Client: The target is a peptidyl-prolyl cis-trans isomerase from Gammaproteobacteria, with this sequence: MIRFETSHGAFVVELFPKEAPITVENFQRYVDDGHFDGTIFHRIVPGFVIQGGGFTADFVNKRTRAPISNEAQNGLKNLRGTLSMARTSDINSATSQFFVNLADNAFLDHGPRDFGYAVFGRSPYGC

The starting antibody Fv, numbered sequentially along each chain, is: VH: QVQLQQSGSEMARPGASVKLPCKASGDTFTSYYLHWVKQRHGHGPEWIGNIYPGEGLTNYAEKFKNKVTLTVDRSSRTVYMHLSRLTSEDSAVYYCTRGYGDAELAYWGQGTSLTVSS VL: DILMTQTPLSLPVSLGDQASISCRSSQNLLYLPLGDSLEWYLQRPGQSPKLLIYKVSNRASGVPDRFSGSGSGTDFTLKISRVEAEDLGIYYCFQDSQKSITFGGGTKLEIK

Predicted starting complex, target first:
Amino acid sequence: MIRFETSHGAFVVELFPKEAPITVENFQRYVDDGHFDGTIFHRIVPGFVIQGGGFTADFVNKRTRAPISNEAQNGLKNLRGTLSMARTSDINSATSQFFVNLADNAFLDHGPRDFGYAVFGRSPYGC
Amino acid sequence: QVQLQQSGSEMARPGASVKLPCKASGDTFTSYYLHWVKQRHGHGPEWIGNIYPGEGLTNYAEKFKNKVTLTVDRSSRTVYMHLSRLTSEDSAVYYCTRGYGDAELAYWGQGTSLTVSS
Amino acid sequence: DILMTQTPLSLPVSLGDQASISCRSSQNLLYLPLGDSLEWYLQRPGQSPKLLIYKVSNRASGVPDRFSGSGSGTDFTLKISRVEAEDLGIYYCFQDSQKSITFGGGTKLEIK
């Protein structure tokens, strides 16, 4: 359980270390380093996702560690309220950016069309 | 430097099948989907489908799903596009293309010109 | 599938002119969380397409700053601030929405 304090309230994240061990370890390290302090949700798509964890309010991209392997094959689905790792077209390019699913986004799950996006946690409050 | 090597020209007769190679070199072969694009002379490009070489996962545009099969030989770093039951409508240039970073179709092969004629 | 409509089909210019090319999608692309891949390509005669712009407004490596992309929702624009001879050819927009992958029909940039 990780608590984020924002100007509009707090939200809590439950992590899934059994299903996404690499991703959770990576996320926890960024949390422990204070990496997310001062970051914003820089991309908001209503009814779909909110994305953050990489940019400050001045749109300065914070430095990151090396990317991690994509754990999208872990059986977890991109359901409303879950957290998943953002990445580029390189499947194994996730670093610190993540998104919160605002809907059940099945097309983000591992499958033939796309390798998918690794779910690693959920927020009981949604967004 | 990422390079996508294609054959230059292919000839086929109506009703036959053809297998078009795309050999990748440079960086990692297994991190990006490889896409195929058809372009008939005087027409715009059409997306055919893609393949993830790491697991052989494939996805096809509806109009091509009964015409095209994509396969991969990981040891030679080569993706193949199989075209079946060829007609004159299949005469076109076929490109393979791949992403880089946030760009989806960043690197392009030089294209294979397929001519289907009796 | 998402239909991508380009206008104009042909854009005659003089060298040094500003040029503007429109691409309109049949659906809002803002629902793309991470694959927001509205891209622009130039295809010169006898060549493969060459990436100019990715993610609406980012220039690809080696693309001159006279090229700029903009837009949101369903309406996207490629601008060339001062057309040079090497810019002549056919321009295509492209989208990968994670739901479908499609190209525009093209806009030919040619000398008046």

Consultant: All structures and binding outcomes here are predictions, with no affinity measurements behind them.

Client: What does light S100A do?

Consultant: Predicted affinity is essentially unchanged, so the starting design remains the baseline. Serine and alanine at this CDR-L3 position both just graze target R113, suggesting that the hydroxyl adds little. Nearby, light Q98 loses its hydrogen bond to target D114 at no evident cost.

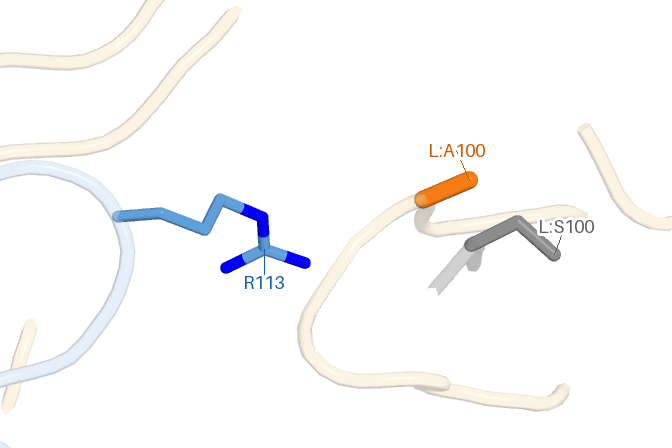
Light S100A beside target R113, with the old side chain gray, the new one orange and target residues blue. In every panel, a dashed line is a polar contact in that particular model; only those that persist from model to model count as bonds in the text.

Client: How about heavy G101E+D102W, in CDR-H3?

Consultant: Computed binding goes down. In the baseline, heavy G101 hydrogen-bonds through its backbone to target S89, while heavy D102 only brushes target T88. The mutant has no reliable pose. Larger side chains may crowd this close backbone approach, but neither mutation can be blamed individually.

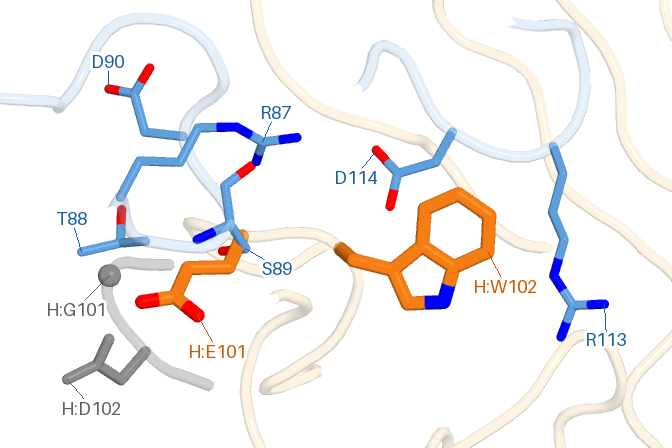
Heavy G101E+D102W laid onto the earlier design's pose, with target R87, T88, S89, D90, R113 and D114.

Client: And heavy G101R with light P33L?

Consultant: That pair underperforms in silico, and its placement is also uncertain. Besides replacing the glycine facing target S89, it removes a CDR-L1 proline that rests against target F48 and L108 and makes a backbone hydrogen bond to target R43. Heavy position 101 may have no room for a long side chain of either charge, though losing the proline's rigidity could also matter.

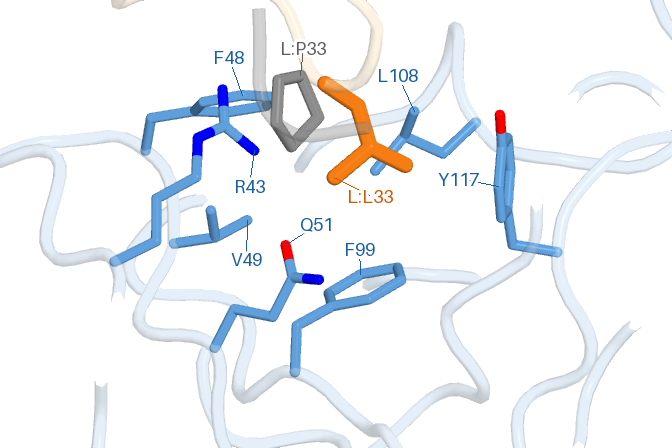
Light P33L among target residues including R43, F48, L108 and Y117.

Client: What happens with heavy E104W?

Consultant: Predicted affinity increases, and this mutant becomes the baseline. The CDR-H3 glutamate hardly reaches target S89, whereas tryptophan lies against it, plausibly covering the loop better with its broad ring. Elsewhere, heavy E55 trades contact with target F115 for a hydrogen bond to target H110, and light L34 meets target T88. Light Q98 and K99 lose contacts with target D114 and F107, respectively.

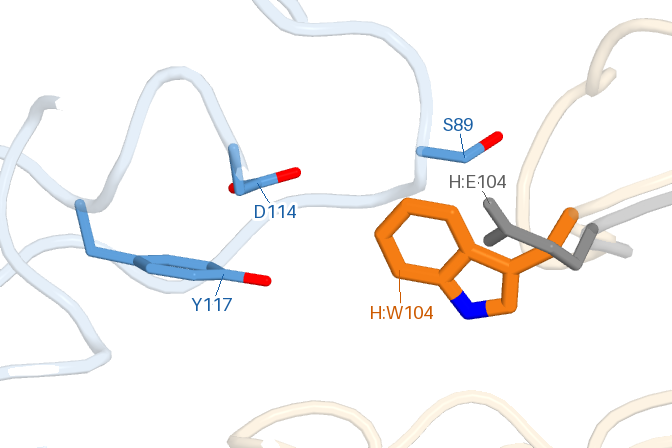
Heavy E104W with target S89, D114 and Y117.

Client: What about light L30Q, in CDR-L1?

Consultant: Computed binding holds about level, so the baseline stays. Leucine skims target R43, V45 and F48. With glutamine, the backbone hydrogen-bonds to target R43 and the residue settles against target V45, while light Q98 gains contact with target D114. These added contacts bring no clear predicted benefit.

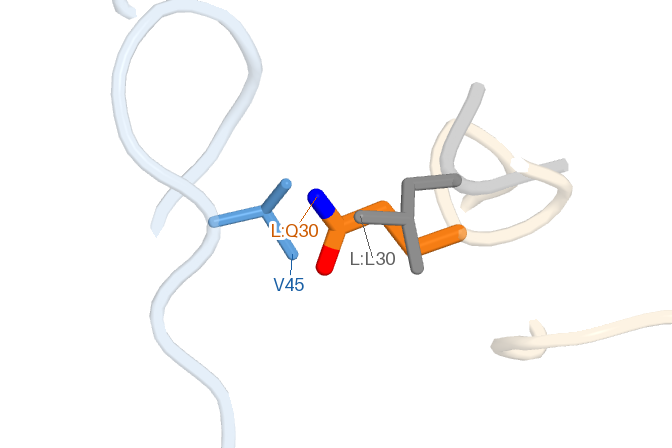
Light L30Q next to target V45.

Client: Suppose the mutant is light L30Q+L32H.

Consultant: It outperforms the baseline in silico, and both mutations carry forward. Light Q30 again engages target R43 and V45, and light H32 keeps the backbone hydrogen bond that leucine makes to target R43. Since L30Q alone is neutral, the gain seems to come from histidine, by itself or together with glutamine. The contacts do not show why.

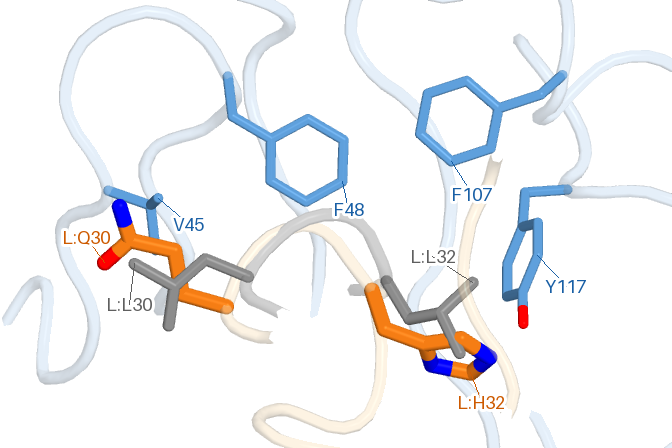
Light L30Q+L32H with target V45, F48, F107 and Y117.

Client: How does heavy Y33P+G99E fare?

Consultant: Predicted affinity decreases sharply. In the baseline, heavy Y33 in CDR-H1 lies against target I91, R113, D114 and F115, and hydrogen-bonds to the target backbone at G111, P112 and F115. Heavy G99 in CDR-H3 sits just within reach of target S89. No dependable pose emerges for the mutant. Proline could distort its loop, or glutamate could crowd a tight spot.

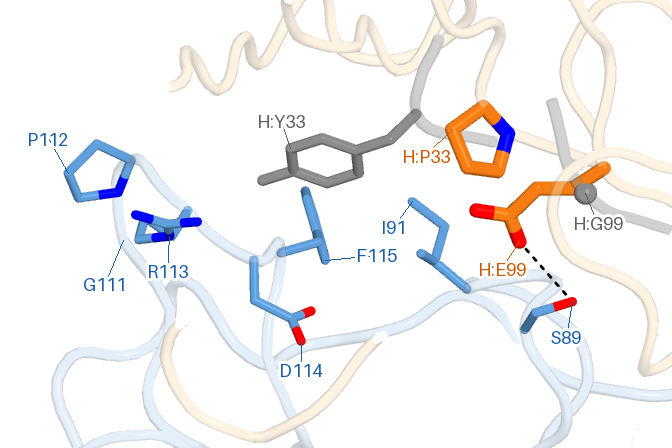
Heavy Y33P+G99E with target S89, I91 and G111 through F115.

Client: And heavy Y32L?

Consultant: The mutation is computed to be unfavorable. This CDR-H1 tyrosine spans target S89 and D90, while leucine keeps only D90, so the flat ring probably fits the loop better. Heavy Y33 also loses contacts with target G111 and R113. New contacts from heavy S31 to target D90 and N92 do not appear to compensate.

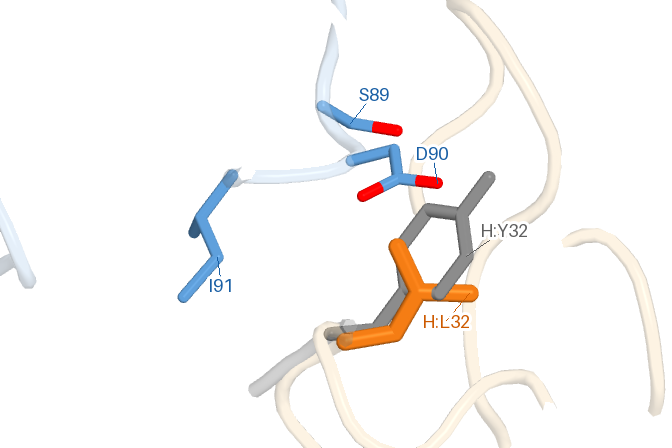
Heavy Y32L beside target S89, D90 and I91.

Client: What comes of heavy W104Y with light H32L?

Consultant: Computed binding goes down steeply. Unlike tryptophan, tyrosine at heavy 104 holds no steady contact with the target. The restored light L32 keeps the backbone bond to target R43, but its neighbor light P33 slips off target F48. Both mutations replace residues from earlier gains, so either or both could be responsible.

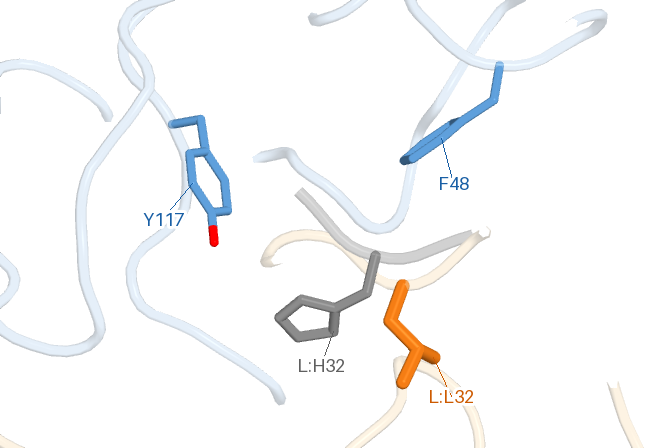
Light H32L with target F48 and Y117.

Client: What about heavy G99D with light L34A?

Consultant: The mutant underperforms in silico. Aspartate makes fuller contact with target S89 than glycine does, but shortening the CDR-L1 leucine gives up target T88, leaving only glancing contact with target R43 and R87. Heavy Y33 and E55 also lose hydrogen bonds to target G111 and H110. The cause could be lost hydrophobic bulk, a poorly accommodated charge, or both.

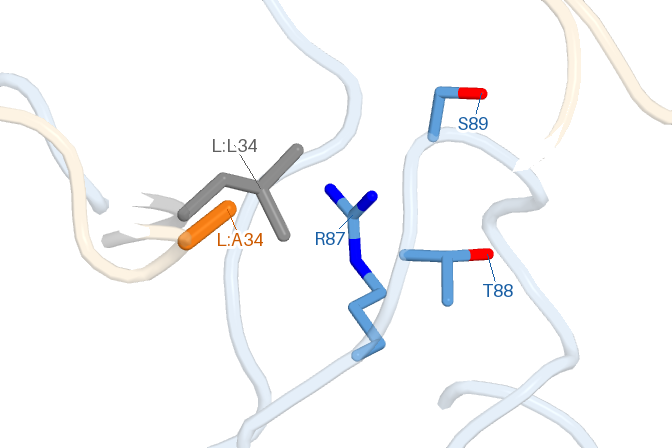
Light L34A near target R87, T88 and S89.

Client: And heavy W104E with light Q98G?

Consultant: Predicted affinity decreases. Returning to glutamate removes the tryptophan's contact with target S89. In CDR-L3, glutamine leans on target F107, which glycine scarcely reaches, and light S97 loses its backbone bond to target R113. Undoing E104W probably contributes, so the glycine's own cost is unclear.

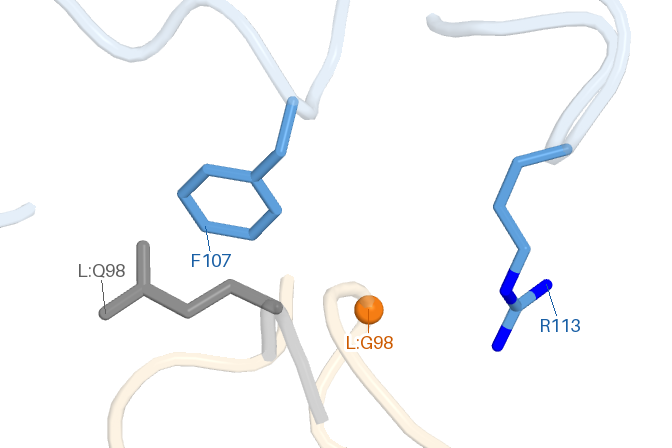
Light Q98G with target F107 and R113.

Client: What does heavy E55I+L57N do in CDR-H2?

Consultant: It is computed to be strongly unfavorable. In the baseline, heavy E55 hydrogen-bonds to target H110, and heavy L57 lightly touches target H110, G111 and P112. Isoleucine cannot make that side-chain bond, and asparagine puts a polar group where a nonpolar one sits. The mutant cannot be placed reliably, so these explanations are tentative.

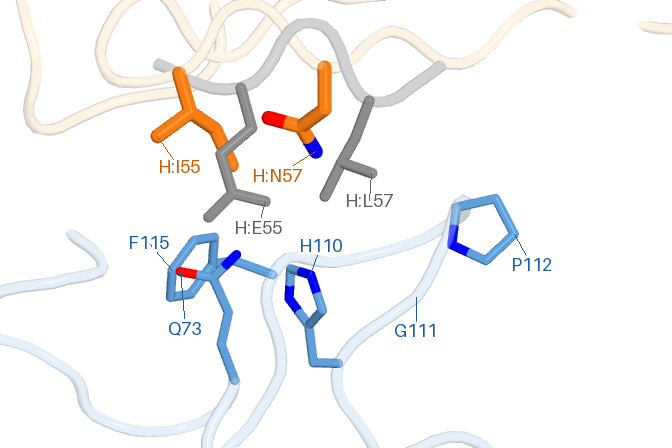
Heavy E55I+L57N with target Q73, H110, G111, P112 and F115.

Client: How about heavy T58K+Y100K?

Consultant: Computed binding goes up, making this the new baseline. Before and after, heavy 58 in CDR-H2 only grazes target P112, and heavy 100 in CDR-H3 only grazes target S89. Light P33 even loses contact with target F48. The contacts leave the gain unexplained; added positive charge or altered loop shape might help, but neither lysine can be credited alone.

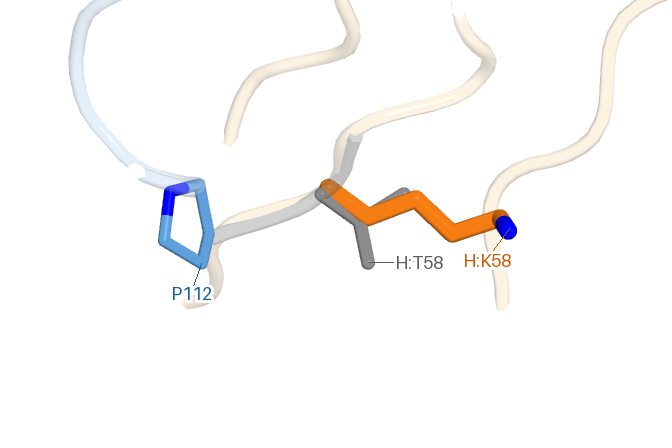
Heavy T58K beside target P112.

Client: What happens with heavy Y52R and light L34F together?

Consultant: Predicted affinity decreases markedly, and no trustworthy pose remains. In the baseline, heavy Y52 in CDR-H2 rests against target I91 and F115, a hydrophobic patch likely to suit a ring better than a charged arginine. Light L34 fits against target T88, where phenylalanine may be too bulky. Their effects cannot be separated.

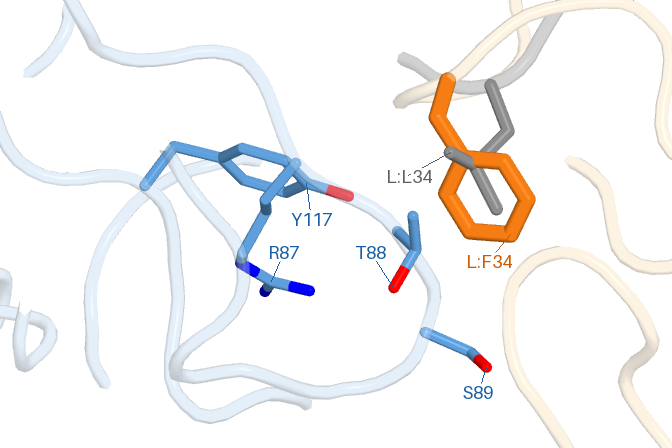
Light L34F with target R87, T88, S89 and Y117.

Client: And light Y31E?

Consultant: It underperforms in silico. The CDR-L1 tyrosine covers target V45 and F48, while glutamate reaches only F48. A carboxylate is probably a poor partner for these nonpolar strand residues. The decline comes even though light P33 regains target F48 and heavy E55 hydrogen-bonds to target Q73.

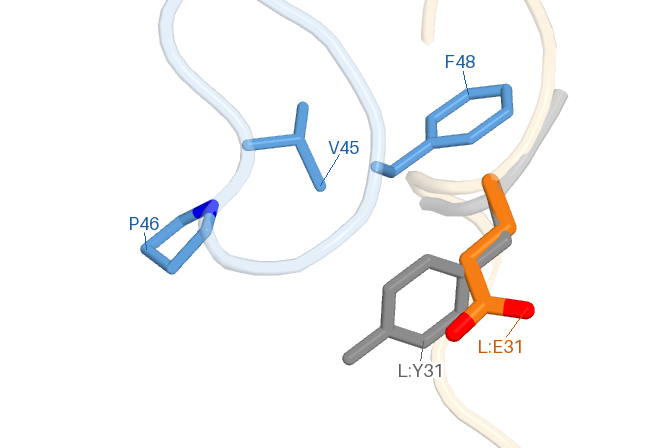
Light Y31E with target V45, P46 and F48.

Client: How does heavy Y32R compare?

Consultant: Computed binding goes down. Arginine forms a salt bridge with target D90 but, like leucine, gives up target S89. Heavy Y33 also loses target F115, and the backbone bond from light S97 to target R113 disappears, although heavy N59 gains a bond to that residue. Covering both S89 and D90 seems to matter more than pairing charges.

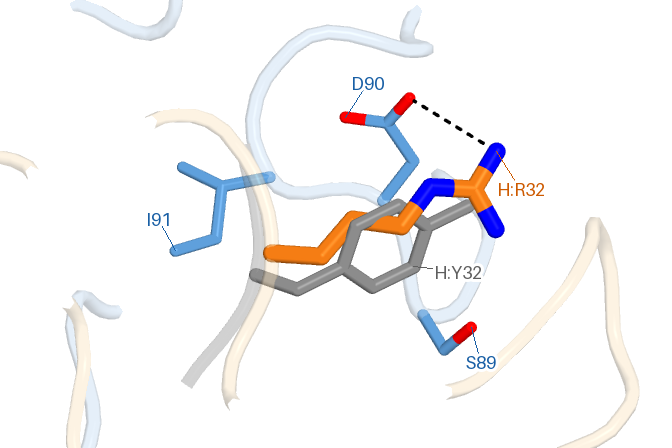
Heavy Y32R beside target S89, D90 and I91.

Client: What about heavy Y33A?

Consultant: The mutation is computed to be favorable and joins the baseline. Tyrosine has extensive contacts with target I91 and the G111 to F115 loop, while alanine has no steady ones. However, heavy Y52 now contacts and hydrogen-bonds to target D114, and heavy S31 bonds to target N92. Removing the ring may let its neighbors fit better. It also suggests that the poor prediction for heavy Y33P+G99E stems from the incoming residues more than from losing tyrosine.

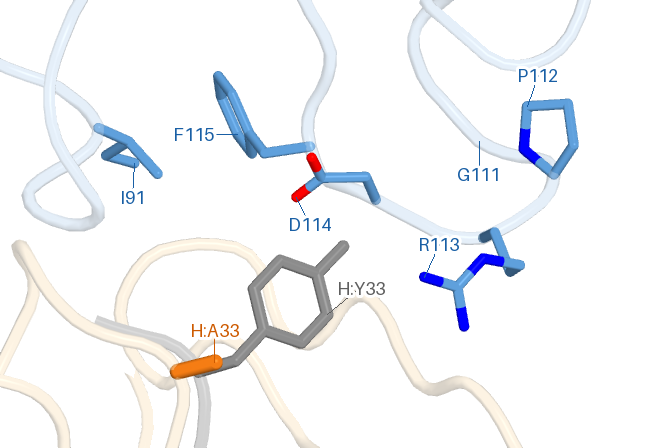
Heavy Y33A with target I91 and G111 through F115.

Client: Which design is best overall?

Consultant: The current baseline, with heavy Y33A+T58K+Y100K+E104W and light L30Q+L32H. Its predicted affinity is far above the starting design's, with moderate confidence in the modelled interface. Its sequence is: VH: QVQLQQSGSEMARPGASVKLPCKASGDTFTSYALHWVKQRHGHGPEWIGNIYPGEGLKNYAEKFKNKVTLTVDRSSRTVYMHLSRLTSEDSAVYYCTRGKGDAWLAYWGQGTSLTVSS VL: DILMTQTPLSLPVSLGDQASISCRSSQNLQYHPLGDSLEWYLQRPGQSPKLLIYKVSNRASGVPDRFSGSGSGTDFTLKISRVEAEDLGIYYCFQDSQKSITFGGGTKLEIK

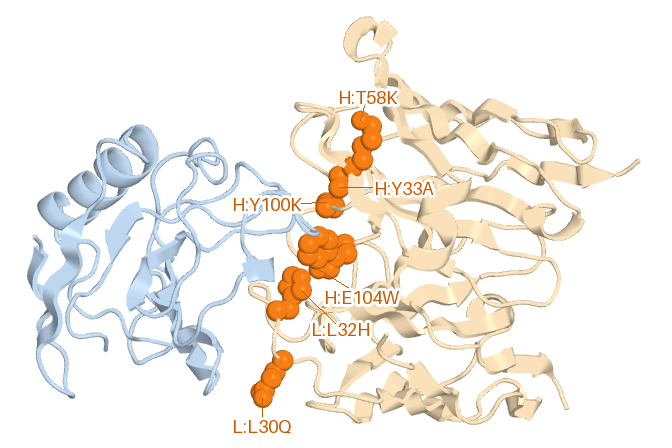
The final complex, with the target pale blue, the binder pale orange and side chains that differ from the start as orange spheres.

Client: What does this target want from a binder?

Consultant: Around target S89 to I91, the predictions favor tryptophan at heavy 104 and tyrosine at heavy 32, alongside backbone hydrogen bonds from heavy S31, G101 and A103. Heavy Y52 spans target I91, D114 and F115, with a small alanine favored at heavy 33. Lysines at heavy 58 and 100 are favored as a pair, for unclear reasons.

At target V45 and F48, the predictions favor tyrosine at light 31, flanked by light Q30, H32 and P33, whose backbones bond to target R43. Light L34 supplies a medium-sized hydrophobic side chain at target T88, and light Q98 meets target F107. Target R113 is held by heavy N59 and light D96, S97 and I101, with D96 forming a salt bridge.

The predictions argue against leucine or arginine at heavy 32 and glutamate at light 31. Evidence from paired mutations also cautions against replacing the glycines at heavy 99 and 101, resizing light L34, putting proline at heavy 33, or altering heavy Y52, E55 and L57. Overall, they favor a good fit over extra contacts: a new salt bridge can accompany lower computed binding, and removing a heavily engaged side chain can raise it.